Point mutants of a minibinder against an SgcJ/EcaC family oxidoreductase

A site assembled from helix, strand and loop presents a binder with an uneven mixture of hydrocarbon, charged groups and exposed backbone. Covering it means displacing water, and any polar group buried along the way needs a new partner. An 82-residue minibinder faced this problem on an SgcJ/EcaC family oxidoreductase from Actinomycetota. All structures and effects on binding described here were computed, and none was measured in a laboratory.

Target sequence: MPTFAEPREIVDAFAAALNAKDADAVGEIFSGDAEFVNIAGMRMGGRDAIVAGHAWAFSGPLRGSRVSFDQVDELPVTEDVAVLHGHCLRERLPDAPENTLPPGTSVLVFVARRGSDGWRAVAATNVTEAPLPSS

Starting binder sequence: SEQYERFVATFNEQIEAIDLEALPKPAARWVAEQVERYFPDRESVALLSDETKRNLVEIYKIAGLDNSEKYRQLRDVLREQQ

Co-folded model of the target and the binder:
């Protein structure tokens, strides 16, 4: 499993795993009991669910997508806990299947914790940037 | 509610985007768990699009859940709406 010397490396590893469509690599960023909430609000409880949910995403809605982070903000909470806000750009690859999710932006919030083997994500939530309802 | 309708529309879009030939069994099982959580009864299943229900029938087969109550329910609702 990879080790992360700095919390920001978690964000870089996440983008790399998504672009490689490597669900196991996604899971390796997270602790065993971590939780992930996707842009639809679906919860993935534990590393195994995080892997399975991203394998699902890579077989469909994100299959033709490329992601990048153009801004990463770190909020140190303690010397062993940090919150990361990554502004995520999702684009369609040139040969993306027609049903691939449209381009968009989101904020990925990670909670990172330092353990004996470096930093690991213990929680993440993907928040879609959308206009407020006009209602 | 508007929030619930938006969730259902997003769920439809995500399921409709799946390449069934590429879907691993653990991923199919995870999708089935989401269906059990978010669409627990016949009335909620009926809110899903026909294409979503057809894909979910196949996803349940991939997951090894084609003898489950939800699988039968999905098929029954599809028959009634066709």
């Amino acid at each position: 499993m990879p080790t992360f010397a700095e919390p920001r490396e978690i964000v870089d590893a996440f983008a790399a795993a998504l672009n490689a469509k490597d669900a196991d690599a996604v899971g390796e960023i997270f602790s065993g009991d971590a939780e992930f909430v996707n842009i639809a609000g679906m919860r993935m409880g534990g590393r195994d669910a995080i892997v399975a949910g991203h394998a699902w995403a890579f077989s469909g809605p994100l299959r033709g997508s490329r992601v990048s982070f153009d801004q990463v903000d770190e909020l140190p909470v303690t010397e062993d806990v940090a919150v990361l806000h990554g502004h995520c750009l999702r684009e369609r690859l040139p040969d993306a299947p027609e049903n691939t999710l449209p381009p968009g932006t989101s904020v990925l919030v990670f909670v990172a914790r330092r353990g004996s083997d470096g930093w690991r994500a213990v929680a993440a939530t993907n928040v879609t940037e959308a206009p407020l309802p006009s209602s | 509610s508007e929030q619930y309708e938006r969730f259902v529309a997003t769920f439809n879009e995500q399921i409709e985007a799946i390449d069934l030939e590429a879907l691993p069994k653990p991923a199919a099982r995870w999708v089935a768990e989401q269906v059990e959580r978010y669409f627990p009864d016949r009335e909620s299943v009926a809110l899903l699009s026909d294409e979503t229900k057809r894909n979910l029938v196949e996803i349940y087969k991939i997951a090894g859940l084609d003898n489950s109550e939800k699988y039968r329910q999905l098929r029954d609702v599809l028959r009634e709406q066709q």

Each mutant was compared with the parent, meaning the best design up to that point. The first mutation was Gln14 to Met, in helix 1 of the binder. The starting design could not be placed reliably on the target, so the glutamine had no assignable contacts. The predicted effect on the binder's hold was a tightening, and this mutant became the parent. Met14 lay against target Trp56 and Pro61, suggesting that a flexible, nonpolar side chain suited these two rings better than an amide did.

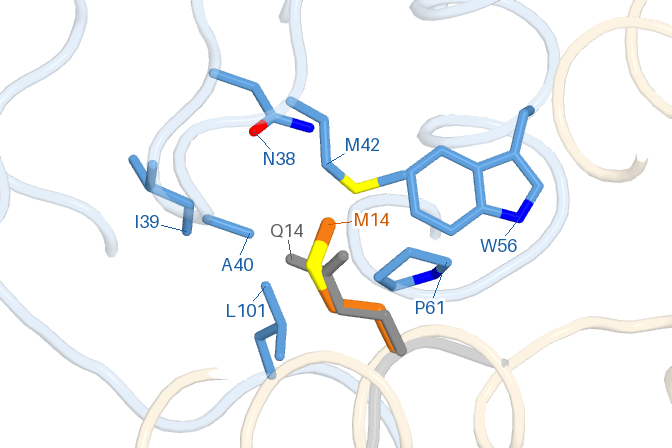
Binder Gln14 (gray) to Met (orange), with target residues in blue, including Met42, Trp56, Pro61 and Leu101. Here and below, any dashes link polar atoms that lie close in one sampled model; the text counts only contacts that most of the models share.

Binder Tyr38, in helix 2, hydrogen-bonded to the backbone of target Gly41 and rested on target Met42. Per the model, Tyr38 to His probably did not alter affinity, and the parent was retained. The histidine only grazed those two residues, so the tyrosine's contacts appeared to be dispensable.

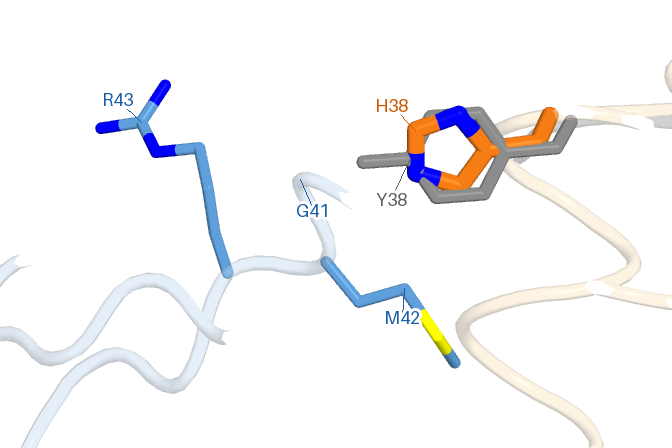
Binder Tyr38 to His, beside target Gly41, Met42 and Arg43.

Arg6 to Ala shortened a side chain in binder helix 1 that just reached target Ala130. The mutation had a neutral influence on predicted binding and was not kept. Alanine made no lasting contact with the target, consistent with a position at the margin of the interface.

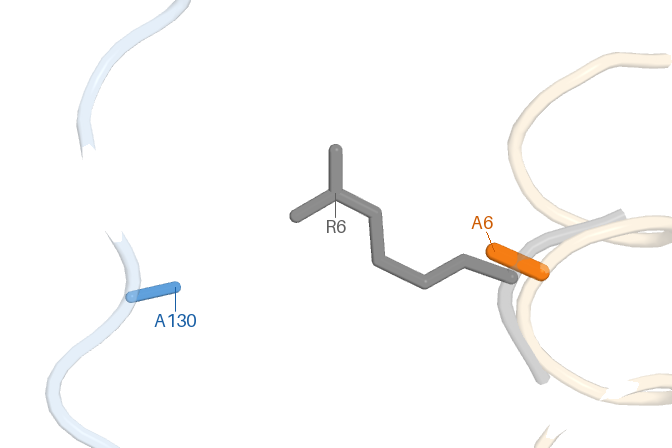
Binder Arg6 to Ala, with target Ala130.

Pro24 to Phe altered the binder loop between helices 1 and 2, where the proline brushed target Ala55. The modelled hold became looser, and the parent stood. The mutant had no dependable placement, leaving no contacts to explain the loss. Proline restricts the backbone and may have helped to set the turn into helix 2.

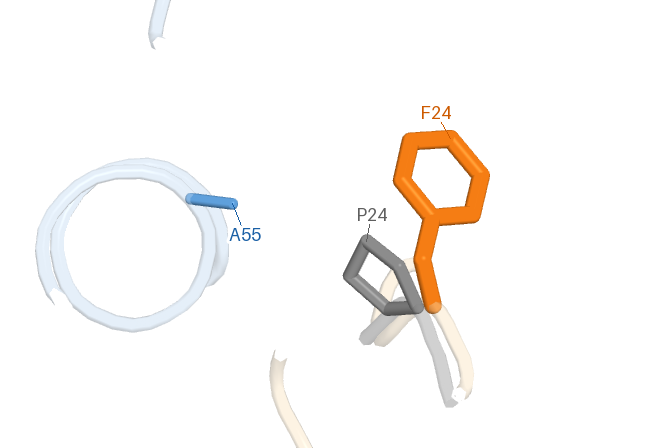
Binder Pro24 to Phe, with target Ala55.

Met14 to Thr replaced the binder residue lying against target Trp56 and Pro61. According to the model, this probably lowered affinity, so methionine stayed. Threonine still met both rings, but contacts were lost between binder Asp19 and target Arg63 and between binder Gln34 and target Met42. A short, branched, partly polar side chain may have filled the space less well and shifted the binder's seating.

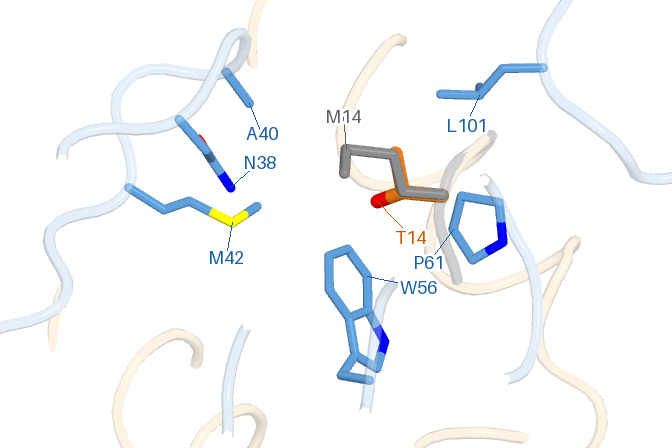
Binder Met14 to Thr, among target Met42, Trp56, Pro61 and Leu101.

In the binder loop, Leu23 sat against target Trp56 and Ser59. Leu23 to Phe was predicted neither to favor nor to disfavor binding, and it was set aside. The new ring kept both partners. Elsewhere, binder Phe7 gained contact with target Met42 and binder Phe11 with target Trp56, while binder Asp19 parted from target Arg63. These changes may have offset one another.

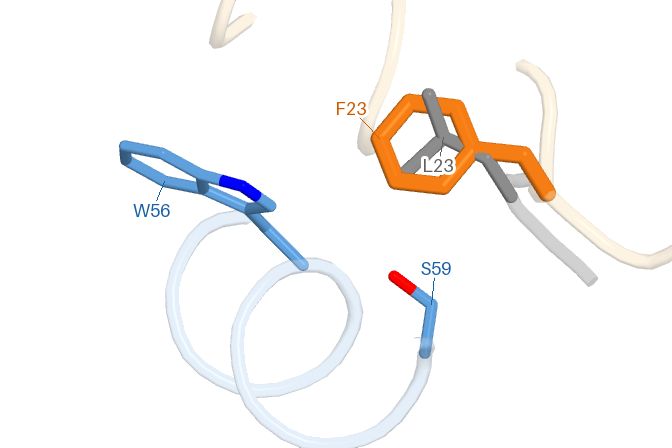
Binder Leu23 to Phe, beside target Trp56 and Ser59.

Phe11 to His exchanged one ring for another in binder helix 1, where the phenylalanine pressed against target Met42. The computed hold was far looser, and the mutation was dropped. No reliable bound arrangement emerged. Histidine is smaller and much more polar than phenylalanine, and it was probably a poor cover for the greasy methionine side chain.

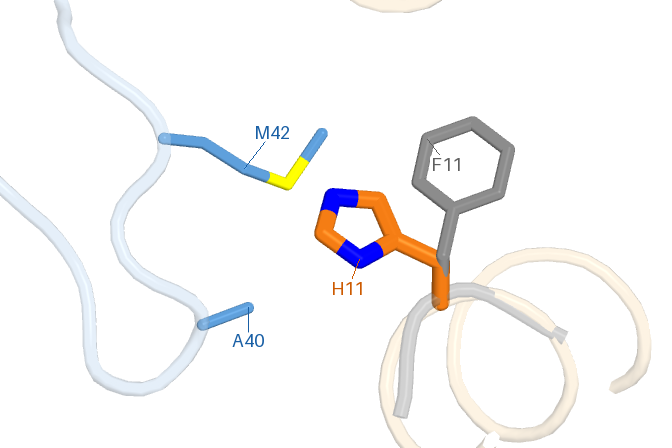
Binder Phe11 to His, near target Ala40 and Met42.

Binder Ala17, at the end of helix 1, touched target Pro61 and Asn99 and hydrogen-bonded to the latter through its own backbone. The model indicated that Ala17 to Trp probably lowered affinity, and alanine was retained. Tryptophan contacted the same two residues without the hydrogen bond. Binder Phe7 gained contact with target Met42, whereas binder Tyr38 lost its interactions with target Gly41 and Met42. Since those had seemed dispensable, their loss was more likely a sign that the bulky indole had displaced the binder than the cause of the decline.

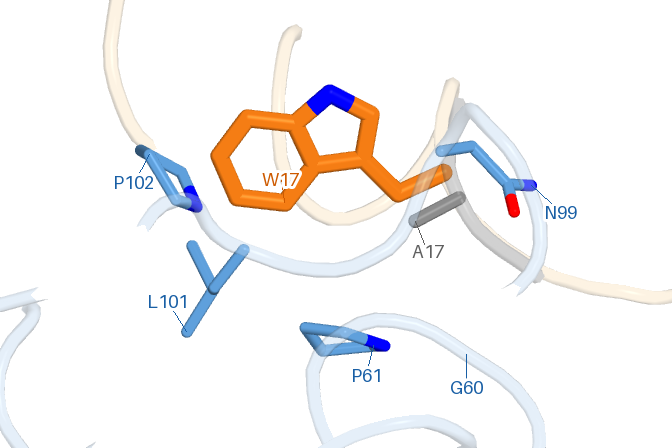
Binder Ala17 to Trp, among target Pro61, Asn99, Leu101 and Pro102.

Phe11 to Trp enlarged the binder ring that rested on target Met42. This mutation disfavored predicted binding, though less severely than histidine had, and it was not adopted. Tryptophan still lay on Met42, so the contacts alone did not explain the result. Both replacements carried a ring nitrogen and differed from phenylalanine in shape, which suggested a preference for a wholly nonpolar ring of that size.

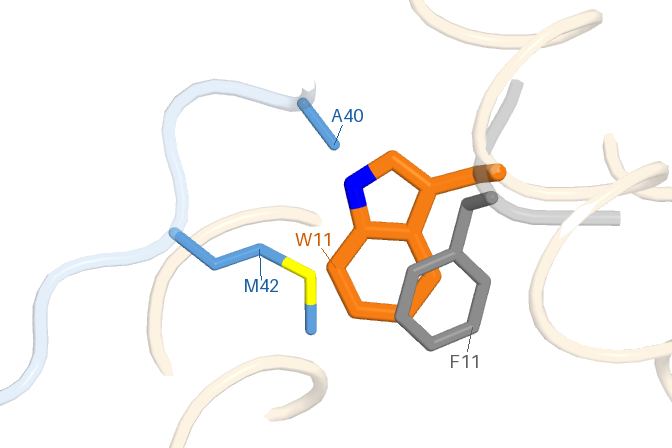
Binder Phe11 to Trp, near target Ala40 and Met42.

Met14 to Phe put an aromatic ring at the binder position facing target Trp56 and Pro61. The predicted hold was neither tighter nor looser, and the parent kept methionine. Phenylalanine preserved both contacts and also reached target Ala40 and Leu101. Either large nonpolar side chain apparently sufficed, and the wider reach brought no evident benefit.

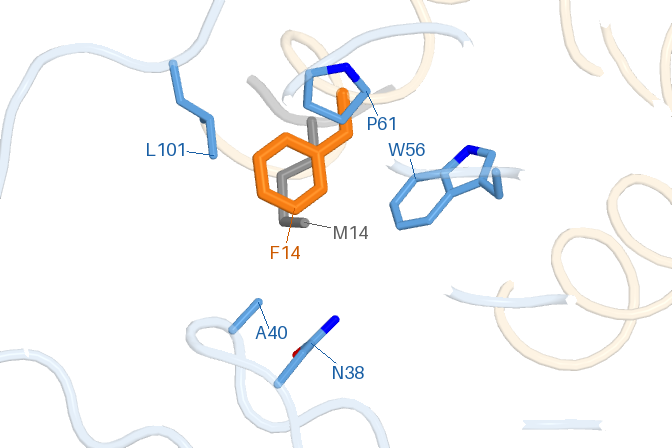
Binder Met14 to Phe, among target Ala40, Trp56, Pro61 and Leu101.

Binder Glu13, in helix 1, made only glancing contact with target Leu101. By the model's estimate, Glu13 to Ser probably left affinity unchanged, and it was not carried forward. Serine had no persistent partner on the target, implying that the glutamate had contributed little. The hydrogen bond from binder Tyr38 to target Gly41 also disappeared without apparent cost.

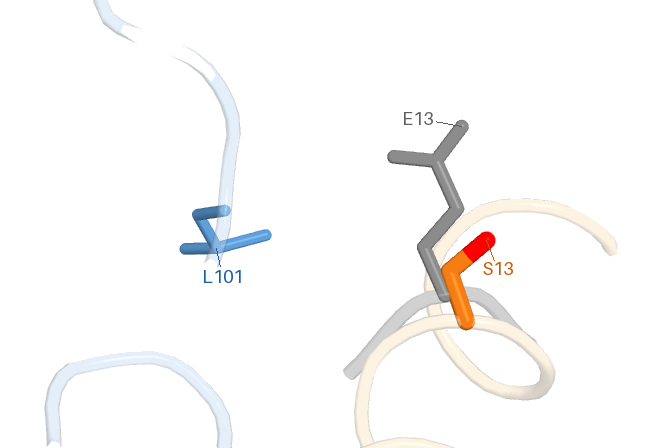
Binder Glu13 to Ser, with target Leu101.

Ala22 to Gln lengthened a binder loop residue that lay against target Ser59. Its influence on computed binding was neutral, and the parent was unchanged. Glutamine kept the same contact, and its extra atoms could presumably extend into solvent.

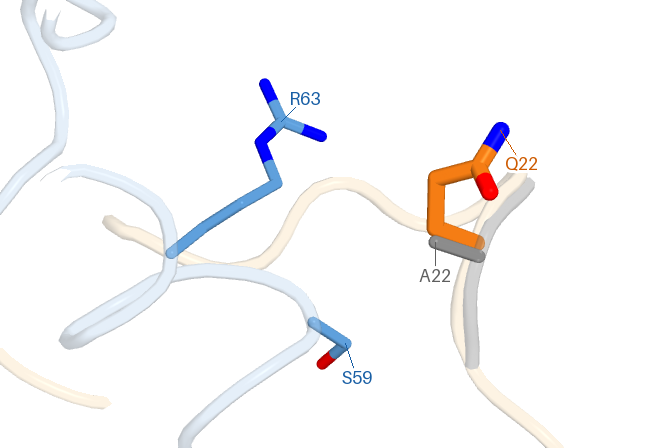
Binder Ala22 to Gln, beside target Ser59 and Arg63.

Met14 to Asp introduced a carboxylate where the binder's methionine rested on target Trp56 and Pro61. The computed hold was looser, and the mutation was not kept. Aspartate still touched both residues, so the difference seemed to lie in its chemistry. Like threonine, it is shorter and more polar than methionine, and its charge would have been costly to bury against two largely nonpolar rings.

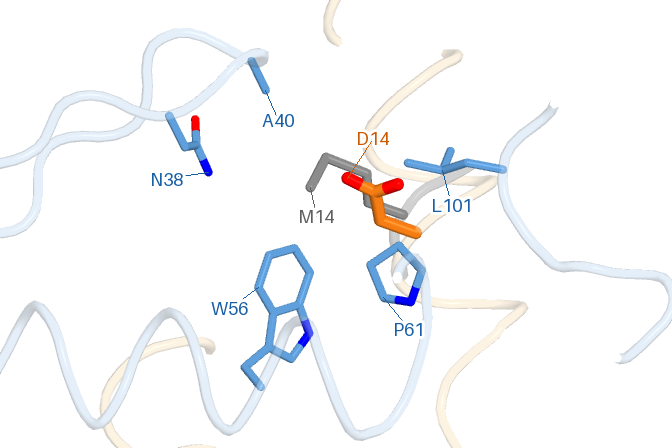
Binder Met14 to Asp, among target Ala40, Trp56, Pro61 and Leu101.

Gln34 to Glu turned an amide into a carboxylate in binder helix 2, where the glutamine leaned on target Met42. Per the model, this probably lowered affinity greatly, so glutamine remained. The mutant could not be positioned with confidence. Because the two side chains are nearly alike in shape, the likely cause was the cost of stripping water from a charge beside the methionine.

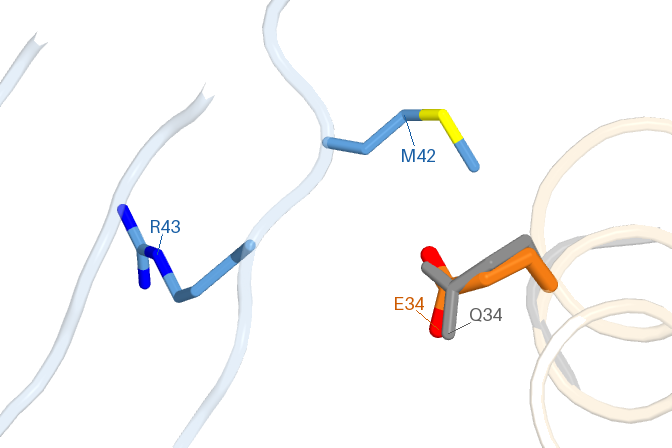
Binder Gln34 to Glu, beside target Met42 and Arg43.

Binder Phe7, in helix 1, lightly touched target Ala40 and Met42. Phe7 to Tyr was predicted to disfavor binding, and it was discarded. This mutant also lacked a well-defined placement, a result that the faint original contacts did not account for. The added hydroxyl may have been another unwelcome polar group near target Met42.

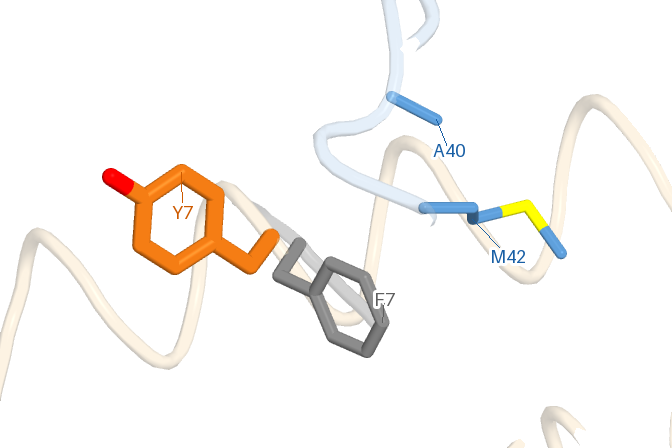
Binder Phe7 to Tyr, near target Ala40 and Met42.

Glu13 to Phe replaced the binder glutamate that skimmed target Leu101. The modelled hold tightened, and the mutant, which also carried Met14, became the parent. Phe13 settled against target Leu101 and Pro102. Removing the charge with serine had made no difference, so the gain probably came from the ring covering this nonpolar stretch of target loop.

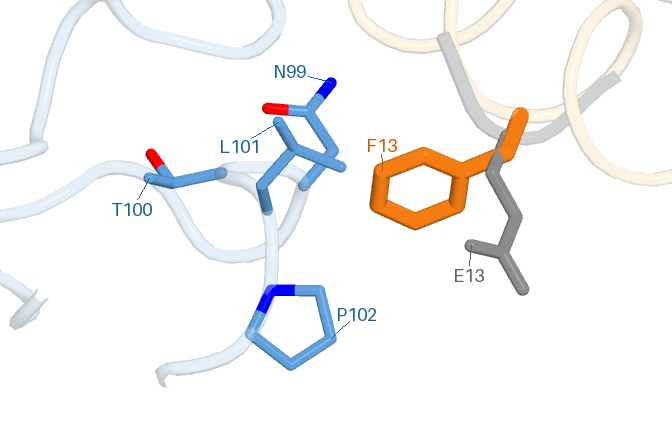
Binder Glu13 to Phe, alongside target Asn99, Thr100, Leu101 and Pro102.

Ile18 to Thr changed a binder loop residue just beyond helix 1 that rested on target Trp56. The model pointed to a large boost in affinity, and the mutation joined Phe13 and Met14 in a new parent. Threonine stayed against Trp56 and added a hydrogen bond to it. Tryptophan is mostly nonpolar but carries an indole NH, and threonine plausibly satisfied that group with its hydroxyl while keeping a branched shape for packing.

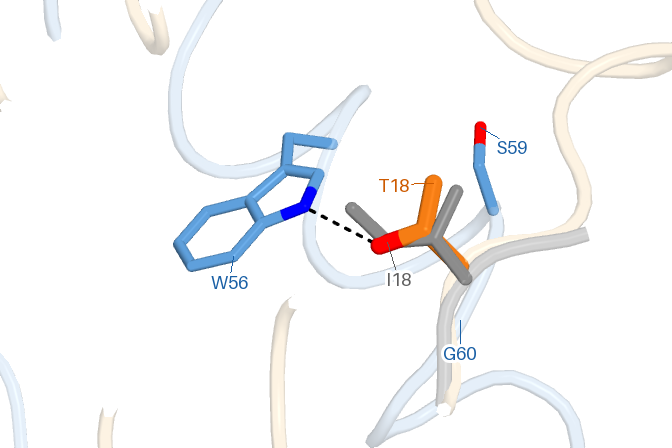
Binder Ile18 to Thr, beside target Trp56, Ser59 and Gly60.

Binder Trp30, in helix 2, spread across target Met42, Met44, Ala49, Ala52, Gly53 and Trp56. Trp30 to Phe had a neutral influence on predicted binding, and tryptophan was retained. The smaller ring gave up Met42 and Ala49 but kept the other partners, which apparently supplied most of what this position contributed.

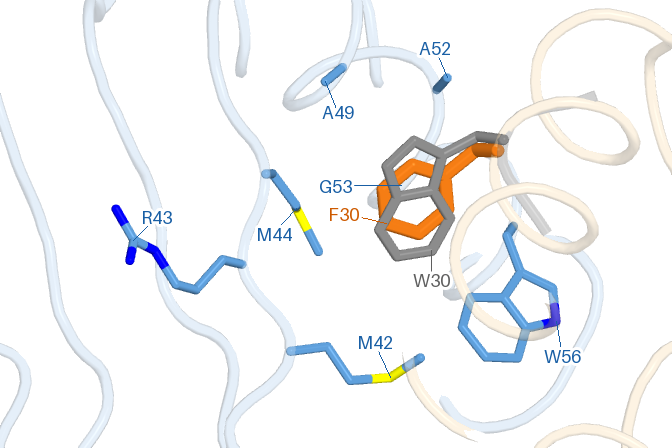
Binder Trp30 to Phe, among target Met42, Met44, Ala49, Ala52, Gly53 and Trp56.

The best design overall combined Glu13 to Phe, Gln14 to Met and Ile18 to Thr. It was predicted to bind far better than the starting design, and its interface was modelled with confidence.

Final binder sequence: SEQYERFVATFNFMIEATDLEALPKPAARWVAEQVERYFPDRESVALLSDETKRNLVEIYKIAGLDNSEKYRQLRDVLREQQ

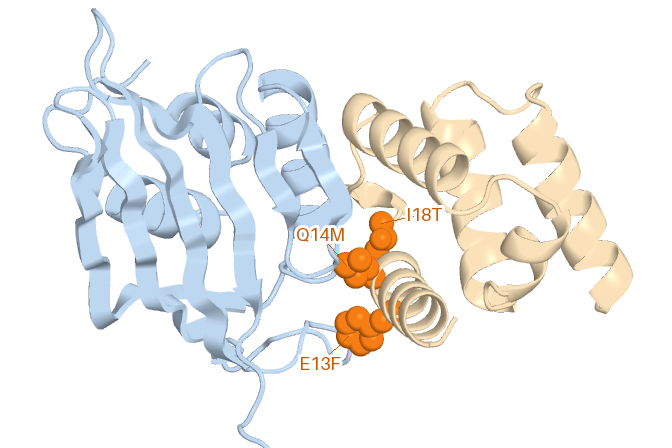
The final complex, with the target in pale blue, the binder in pale orange and the side chains that differ from the start as orange spheres.

Taken together, the predictions favored a largely nonpolar binder face built around target Trp56 and Met42. Target Trp56 was enclosed by binder Met14, Ile15, Thr18, Leu23, Ala27, Trp30 and Val31. Position 14 called for a large nonpolar side chain, and position 18 gained greatly from a small hydrogen-bonding one, while phenylalanine was an acceptable substitute at positions 23 and 30. Target Met42 was covered by binder Phe7, Phe11, Trp30 and Gln34, with plain phenyl rings preferred at positions 7 and 11 and the neutral amide at 34. The target loop around Leu101 favored a nonpolar ring at binder position 13. Binder Asp19 added a backbone hydrogen bond to target Ser59 and a salt bridge to target Arg63, although no mutant tested their value.

The predictions argued against added polarity or charge at binder positions 7, 11 and 34 beside target Met42, small or polar side chains at binder position 14, great bulk in place of binder Ala17 and an aromatic replacement for binder Pro24. They were indifferent to the substitutions tried at binder positions 6, 22 and 38.